The target is cyclin-dependent kinase inhibitor 3: MKPPSSIQPSCKFKDIRRNIQKDTEELKSYGIQDIFVFCTRGELSKYRVPNLLDFYQQYGITTHHHPIPDGGTPDIASCCEIMEELAICLKNNRKTLIHCYGGLGRSCLVAACLLLYLSDMVSPQQAIDSLRDVRGSGAIQTIKQYNYLHEFRDKLAAHLLSRDSLSRSVSR

The starting binder is a nanobody, numbered sequentially along its chain: QVQLQESGGGLVQAGGSLRLSCAASGSTKTDFGMTWYRQAPGKQREWVATMLLDVLIFYASSVEGRFTLSRDNAKNTVYLQMNSLKPEDTAVYYCNLKAGDKSYWGQGTQVTVSS

A model of the two together, with the target as the first chain:
């Protein structure tokens, strides 16, 4: 029996002295195969887990590190890469965790982008409201993040058009 | 026109497991989200888990790692697998379906976890 594909946003913010081995064993026991981490290297050092990503990999968890500033947004090229990697995880039925170690905002921002990426029927406000319903007002923490979601589809479309043009140039 | 029916509740000892079902009947084609809530006696209703677009799954911190949300689209049914149950999980569990701009609720199913 194949488990259903799923993407699970998570935040582990409250205890900077966490046992990363125990945390990783727990994720493995839940069947997590892929993890997306948005903490910067500076944040990992600040939280005293500079080796977190290596630890995930040693336990066989495929690790996708895409730094996003706390309270900020990824540039659209980086967000596009995140969306494409998440879509591959979904297509391959890989149980996937979206993780930001220092708060909920970045995980929820990326989750909202994914809703908008996967379905034209979801409005930016519907995505924001649904994430705030499950995680509170801290799900979309800043005006910058709010505006990013409302602009997301237009910026993504422009990026994809530009990337297609550049890709043809590079390939020939 | 959508009706939701929860089932699978019951009495279980701490450490045990239950699987709740939320079966939807009626016509619904564009589900956005399915959510489980619970309400213990004398407490406000508490969010438990949400599935959006059948792909994004969120859990309350109190149940993360112990509860698993899944869906069988052929049966139009959402499941909440509850493992390692604790007395504080005792509550009436309700499912909620958002389809379009409408929200639908089930009648609830009682879960009682004895120590």
């Amino acid at each position: 029996m194949k488990p259903p594909s799923s993407i699970q946003p998570s935040c582990k913010f409250k205890d900077i002295r966490r046992n990363i081995q125990k945390d990783t064993e727990e994720l493995k026991s839940y069947g997590i195969q892929d993890i997306f981490v948005f903490c910067t290297r500076g944040e990992l050092s600040k939280y005293r887990v500079p080796n977190l990503l290596d630890f995930y990999q040693q336990y066989g968890i495929t690790t996708h590190h895409h730094p996003i500033p706390d309270g900020g947004t990824p540039d659209i090229a980086s967000c596009c890469e995140i969306m494409e990697e998440l879509a591959i995880c979904l297509k391959n039925n890989r149980k996937t965790l979206i993780h930001c170690y220092g708060g909920l905002g970045r995980s929820c921002l990326v989750a909202a982008c994914l809703l908008l990426y996967l379905s034209d029927m979801v409005s930016p406000q519907q995505a924001i409201d649904s994430l705030r319903d499950v995680r509170g007002s801290g799900a979309i923490q800043t005006i910058k993040q709010y505006n990013y979601l409302h602009e997301f589809r237009d910026k993504l479309a422009a990026h994809l058009l530009s990337r297609d043009s550049l890709s043809r140039s590079v390939s020939r | 026109q959508v009706q939701l029916q929860e089932s699978g509740g019951g009495l279980v000892q701490a450490g045990g497991s239950l699987r709740l079902s939320c079966a939807a009947s009626g016509s619904t084609k564009t589900d956005f989200g399915m959510t489980w809530y619970r309400q213990a006696p004398g407490k406000q209703r508490e969010w438990v888990a949400t599935m959006l677009l059948d792909v994004l799954i969120f859990y309350a911190s109190s149940v993360e790692g112990r509860f698993t949300l899944s869906r069988d689209n052929a049966k139009n049914t959402v499941y909440l697998q509850m493992n390692s149950l604790k007395p504080e999980d005792t509550a009436v569990y309700y499912c909620n379906l958002k389809a379009g701009d409408k929200s639908y609720w089930g009648q609830g199913t009682q879960v009682t976890v004895s120590s």

All structures and outcomes here are computed predictions; none is measured.

Problem: Would you expect Leu52Thr/Val55Arg, in the binder's CDR2, to destabilise the complex?

Solution: Yes, it is predicted to be greatly destabilised. Leu52 originally rests against target Leu115 and Ser130, while Val55 touches target Leu90 and forms a backbone hydrogen bond with target Ile7. The variant cannot be placed reliably, perhaps because polar and charged groups suit those target leucines poorly. The starting design remains the current lead.

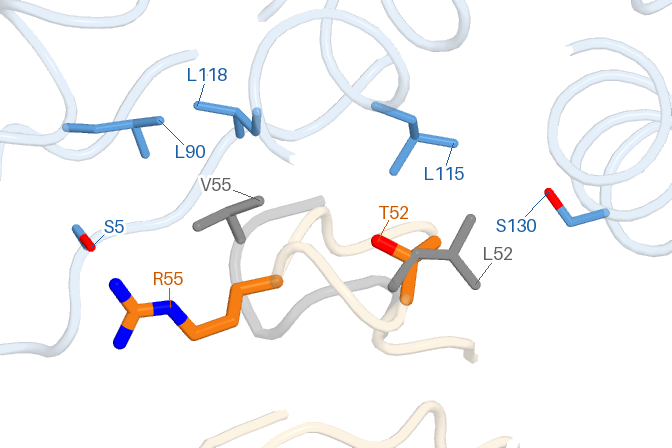
Leu52Thr/Val55Arg overlaid on the earlier pose near target Leu90, Leu115 and Ser130, with old side chains gray, new ones orange and target residues blue. Only one of the repeated predictions is pictured each time, with dashes for its possible hydrogen bonds; the text counts only contacts that most of the models share.

Problem: Is this binder improved by Leu52Asn/Phe58Trp?

Solution: It appears not; predicted binding worsens. Asn52 hydrogen-bonds to target Ser130 but gives up Leu115. Trp58 keeps the phenylalanine's contacts with target Pro9, Leu131 and Val134 but loses Arg135. Even with binder Gly100 gaining a backbone hydrogen bond to target Gln126, the polar gains seem not to repay the lost packing.

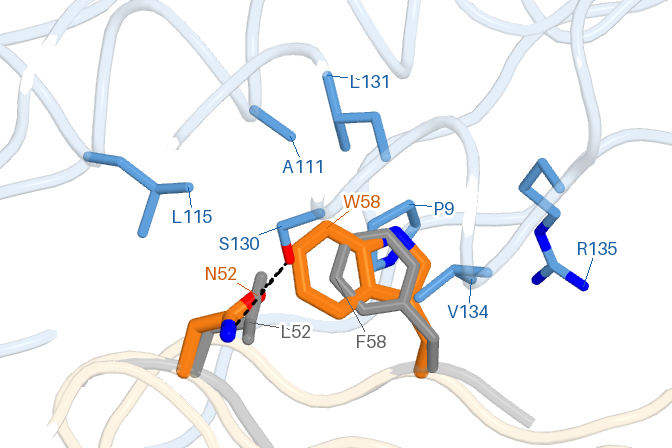
Leu52Asn/Phe58Trp beside target Pro9, Leu115, Ser130 and Arg135.

Problem: Is Leu52Arg/Leu56Tyr likely to make the binder stickier?

Solution: No, it is predicted to be far less sticky. Leu56 of CDR2 sits among the target's nonpolar Ile7, Pro9, Ala111, Leu114 and Leu115. Tyrosine may crowd that patch while arginine brings a charge beside it, though no dependable pose emerges to confirm this.

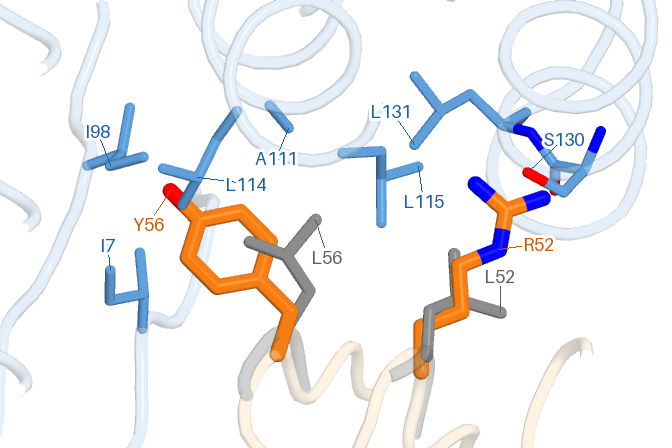
Leu52Arg/Leu56Tyr superposed on the earlier pose near target Ala111, Leu114 and Leu115.

Problem: Does Leu52Ala/Leu56Lys compromise binding?

Solution: Yes, modelled binding is severely compromised, and the binder's position becomes uncertain. Alanine probably falls short of target Leu115, which Leu52 reaches, and lysine would carry a charge into the greasy patch that Leu56 fills.

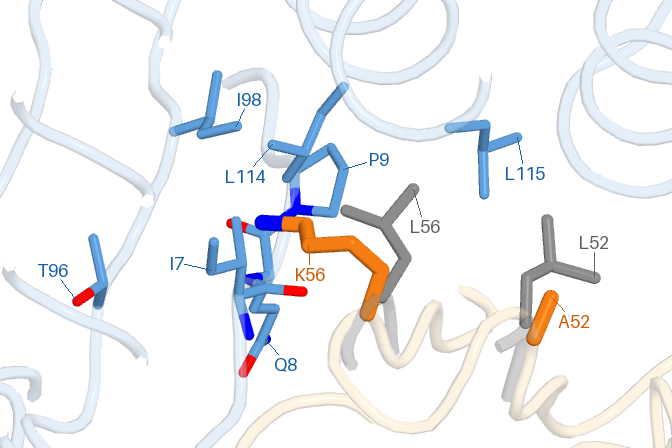
Leu52Ala/Leu56Lys set onto the earlier pose near target Pro9, Leu114 and Leu115.

Problem: Does the Thr50Trp/Leu56Met variant bind less or more avidly than the current lead?

Solution: Much less avidly, by prediction, with no trustworthy pose. Thr50 of CDR2 lies against target Val134, where tryptophan may be too bulky. Methionine keeps position 56 nonpolar but lacks leucine's branched shape. Either substitution could be responsible.

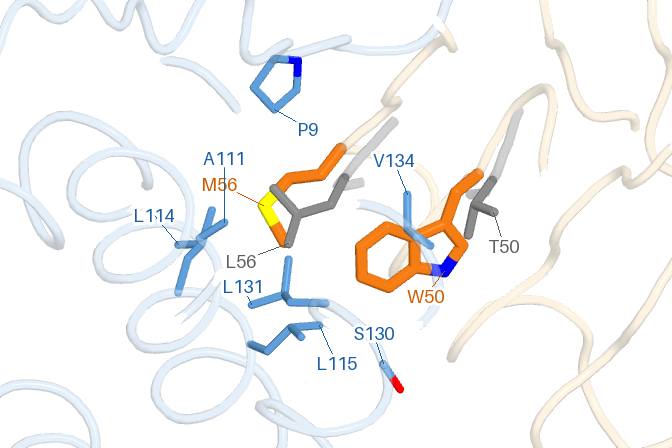
Thr50Trp/Leu56Met with target Pro9, Leu114, Leu115 and Val134.

Problem: After Thr50Asp/Ile57Gly, does binding go down?

Solution: Yes, computed binding goes down. Asp50 still meets target Val134, but sets a charge against a nonpolar side chain. Gly57 keeps the backbone hydrogen bond to target Ile7 while losing isoleucine's contact with target Ser6, and may loosen this stretch of CDR2. A new contact between binder Thr68 and target Pro4 apparently cannot compensate.

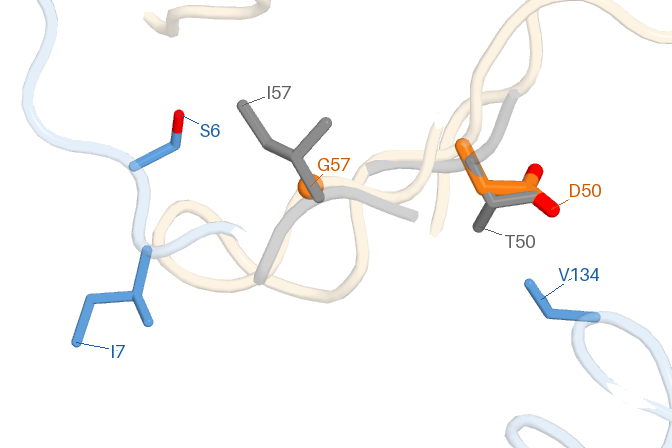
Thr50Asp/Ile57Gly alongside target Ser6, Ile7 and Val134.

Problem: Would you expect Asp54Ala/Leu56Ile to destabilise the complex?

Solution: No, it is predicted to be stabilised, and this variant becomes the current lead. Asp54 only grazes target Ser5, and Ala54 has no lasting partner. Ile56 retains target Pro9, Leu114 and Leu115 but drops Ile7 and Ala111. These contacts do not explain the gain; removing a charge near a nonpolar surface is one possibility.

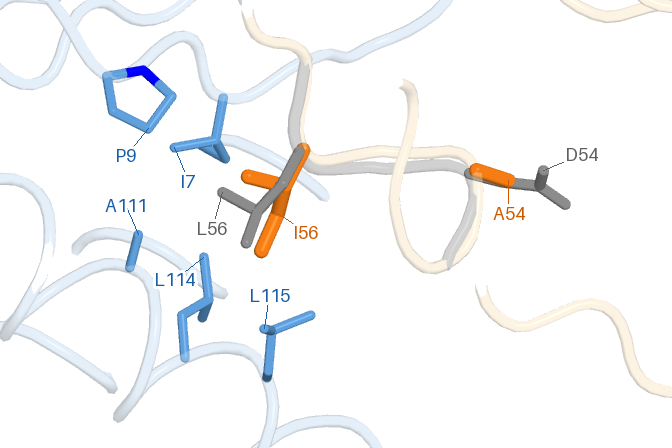
Asp54Ala/Leu56Ile with target Ile7, Pro9, Ala111, Leu114 and Leu115.

Problem: Is the current lead improved by Leu53Asp/Val55Ile?

Solution: It appears not; predicted binding worsens sharply, and the binder docks differently. Leu53 of CDR2 lies on target Leu115, Ser119 and Val122, whereas Asp53 ends up against target Leu90. Ile55 touches target Ile7 without valine's backbone hydrogen bond. Plausibly, the carboxylate is unwelcome in leucine's largely nonpolar seat.

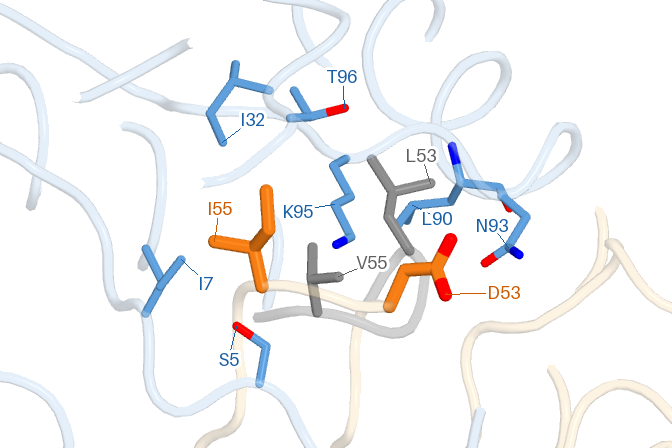
Leu53Asp/Val55Ile near target Ile7 and Leu90, with the old binder overlaid on the new pose.

Problem: Is Ile57Lys/Phe58Ile likely to make the binder stickier?

Solution: No, it is expected to be much less sticky. Lys57 preserves the contacts with target Ser6 and Ile7, but Ile58 loses target Leu131 and Val134, which points to the missing ring. Hydrogen bonds from binder Tyr59 to target Arg135 and from binder Glu64 to target Ser10 also disappear.

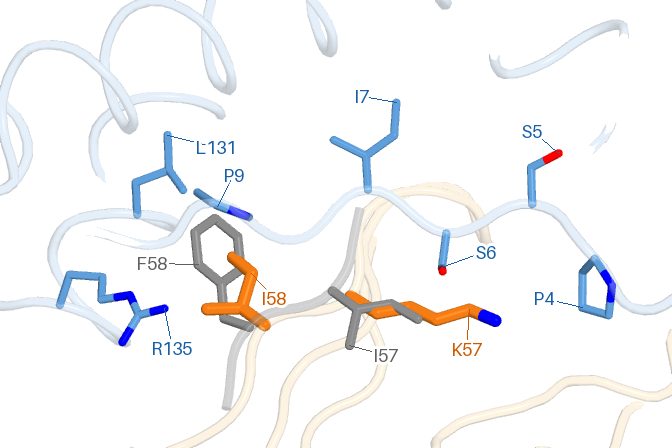
Ile57Lys/Phe58Ile beside target Ser6, Pro9, Leu131 and Arg135.

Problem: Can you tell whether Thr50Ile/Tyr59Asp compromises binding?

Solution: Predicted binding is badly compromised. Ile50 touches target Val134 as threonine does. Tyr59 of CDR2 leans on target Gln8 and makes a backbone hydrogen bond to target Arg135; Asp59 does neither, and binder Glu64 releases target Ser10. Losing the aromatic side chain seems the likelier cause.

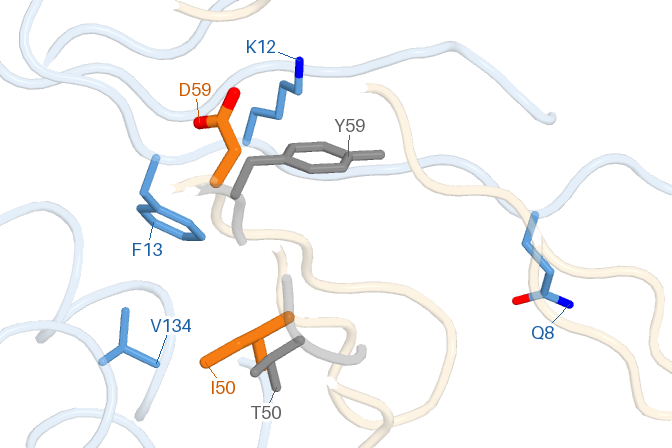
Thr50Ile/Tyr59Asp with target Gln8, Lys12 and Val134.

Problem: Does Leu53His/Tyr59Phe bind less or more avidly than the current lead?

Solution: Less avidly, as modelled. His53 holds target Leu115 but loses Ser119 and Val122, suggesting that a polar ring fits less well than leucine. Phe59 keeps target Gln8 but not the backbone hydrogen bond to Arg135, so both substitutions may contribute.

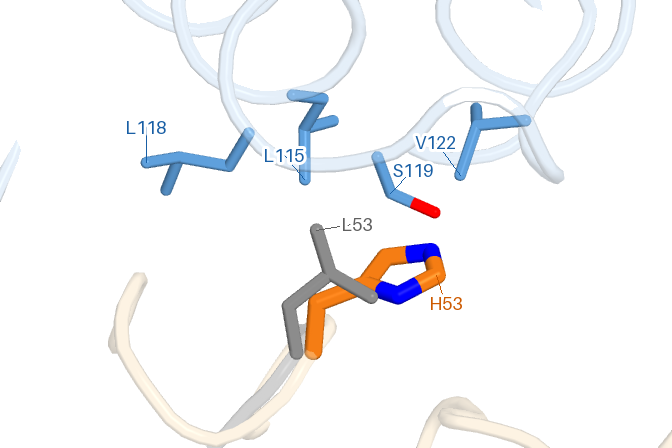
Leu53His among target Leu115, Leu118, Ser119 and Val122.

Problem: After Leu52Met/Ile56Leu, does binding fall?

Solution: No, computed binding stays about level, and the current lead is kept. Met52 adds target Leu131 and Val134 to leucine's contacts, and Leu56 recovers target Ile7 and Ala111. Binder Glu64 trades its hydrogen bond to target Ser10 for a salt bridge with target Lys12. This nonpolar pair seems tolerated, though its wider contact brings no clear gain.

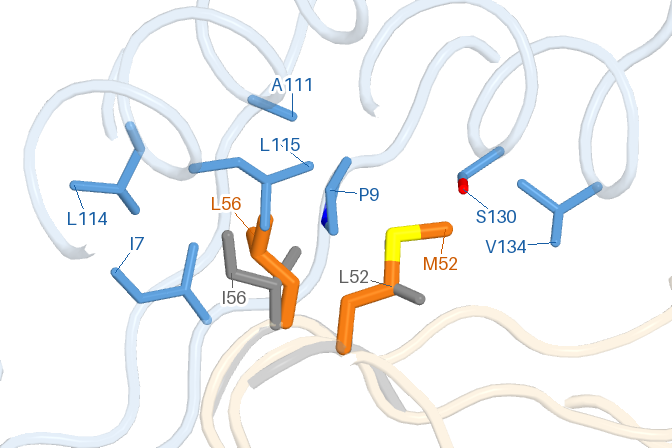
Leu52Met/Ile56Leu near target Ile7, Ala111, Leu115 and Val134.

Problem: Would you expect Val55Leu/Phe58Leu to destabilise the complex?

Solution: Yes, a large destabilisation is predicted. Leu55 reproduces valine's contacts with target Ile7 and Leu90. Leu58, however, keeps only target Pro9, losing Leu131, Val134 and Arg135. Again, an aliphatic side chain seems unable to span the surface that the ring covers.

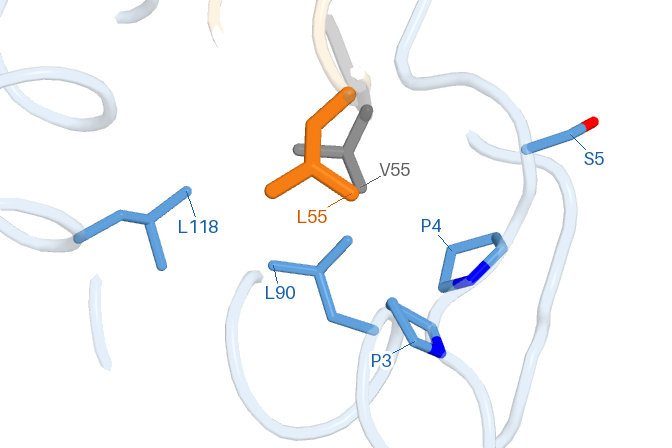
Val55Leu beside target Ser5, Leu90 and Leu118.

Problem: Is this binder improved by Phe32Leu/Ile57Leu?

Solution: It appears not; predicted binding hardly changes. Phe32 of CDR1 touches target Leu115, Val122, Gln126 and Ser130, of which Leu32 keeps only Val122. Leu57 matches isoleucine's contacts. Binder Phe58 and Tyr59 let go of target Arg135, and binder Glu64 of target Ser10. The contacts do not explain the level outcome, unless those lost are dispensable.

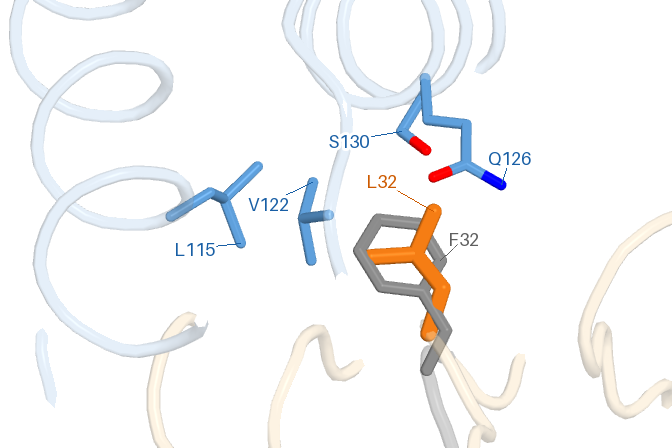
Phe32Leu with target Leu115, Val122, Gln126 and Ser130.

Problem: Is Leu52Phe/Ala54Gly likely to make the binder stickier?

Solution: Yes, it is predicted to be stickier, and it becomes the current lead. Phe52 keeps target Leu115 and Ser130 and adds Val134, while Gly54, like alanine, has no stable contact. Binder Phe58 gains target Ala111, and binder Leu53 loses target Val122. The ring may fill the space between target helices better, or glycine may ease the loop's turn; the two cannot be separated here.

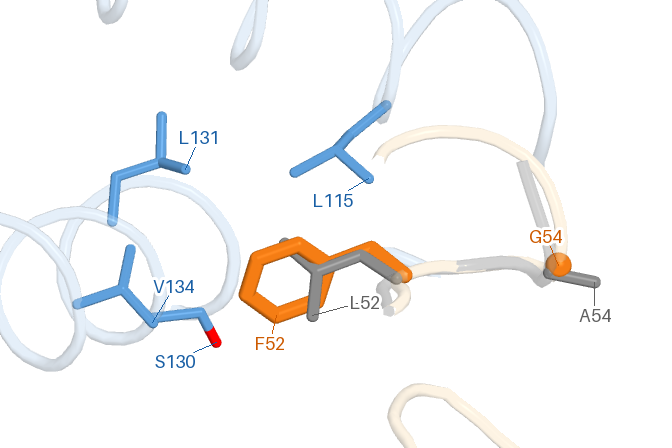
Leu52Phe/Ala54Gly near target Leu115, Ser130, Leu131 and Val134.

Problem: Does Phe32Ile/Val55Phe compromise binding?

Solution: Yes, modelled binding is compromised. Ile32 loses target Val122 and merely brushes Gln126 and Ser130. Phe55 keeps valine's contacts and adds target Leu118, while binder Glu64 stops packing against target Lys12. Isoleucine's shape may suit position 32 poorly, or the ring may be awkward at 55.

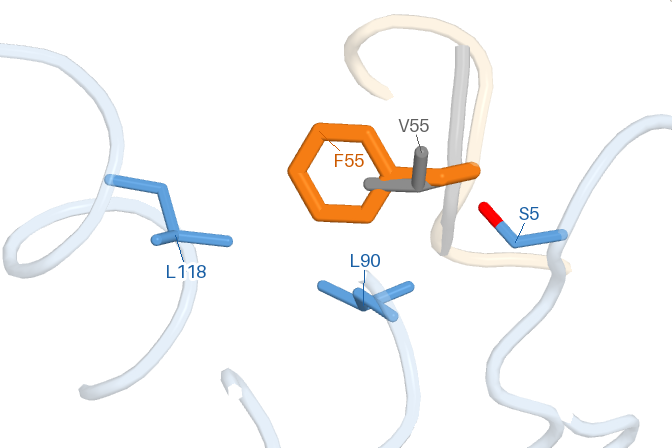
Val55Phe alongside target Ser5, Leu90 and Leu118.

Problem: Does Thr30Asn/Ile57Leu bind less or more avidly than the current lead?

Solution: About equally avidly, by prediction, so it is not adopted. Neither residue at CDR1 position 30 engages the target consistently, and Leu57 preserves the contacts with target Ser6 and Ile7, as suits a conservative substitution. Binder Leu53 regains target Val122, while binder Phe58 and Glu64 lose packing against target Ala111 and Lys12, respectively.

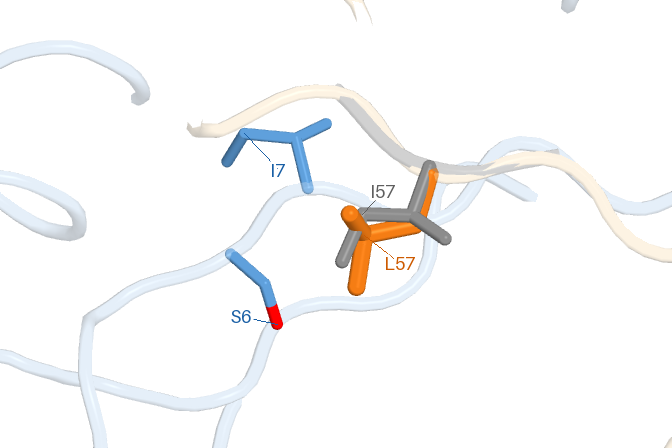
Ile57Leu next to target Ser6 and Ile7.

The best design overall carries Leu52Phe/Asp54Gly/Leu56Ile, has a confidently modelled interface and is predicted to bind better than the start: QVQLQESGGGLVQAGGSLRLSCAASGSTKTDFGMTWYRQAPGKQREWVATMFLGVIIFYASSVEGRFTLSRDNAKNTVYLQMNSLKPEDTAVYYCNLKAGDKSYWGQGTQVTVSS

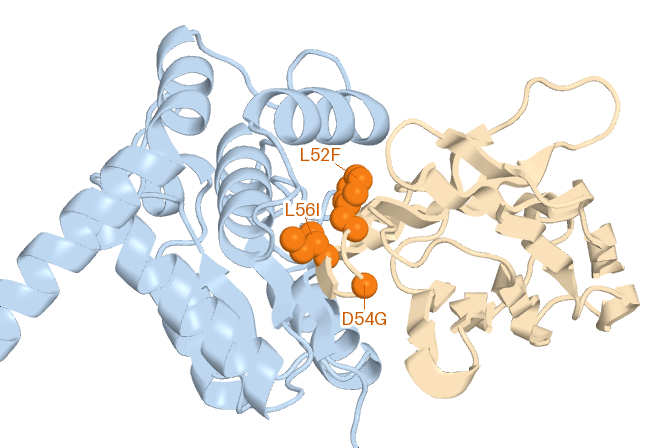
The whole final complex, with the target pale blue, the binder pale orange and the side chains changed by Leu52Phe/Asp54Gly/Leu56Ile as orange spheres.

The predictions favor a largely nonpolar CDR2 that covers the target's helical surface around Leu115 and Val134, while binder residues 55 and 57 pair their backbone with target Ile7. On the binder, they favor a sizeable hydrophobic residue at 52 (phenylalanine in the best design), leucine at 53, isoleucine or leucine at 56, phenylalanine at 58 and tyrosine at 59. Both improvements include a small, uncharged residue at 54. Thr50 and Val55 are best kept, and leucine appears tolerated at 32 and 57.

Because the substitutions come in pairs, individual blame remains an inference. Still, the predictions disfavor small or polar residues at 52, charge at 53, 55, 56 or 59, bulky rings at 50 or 56, and tryptophan, leucine or isoleucine in place of Phe58.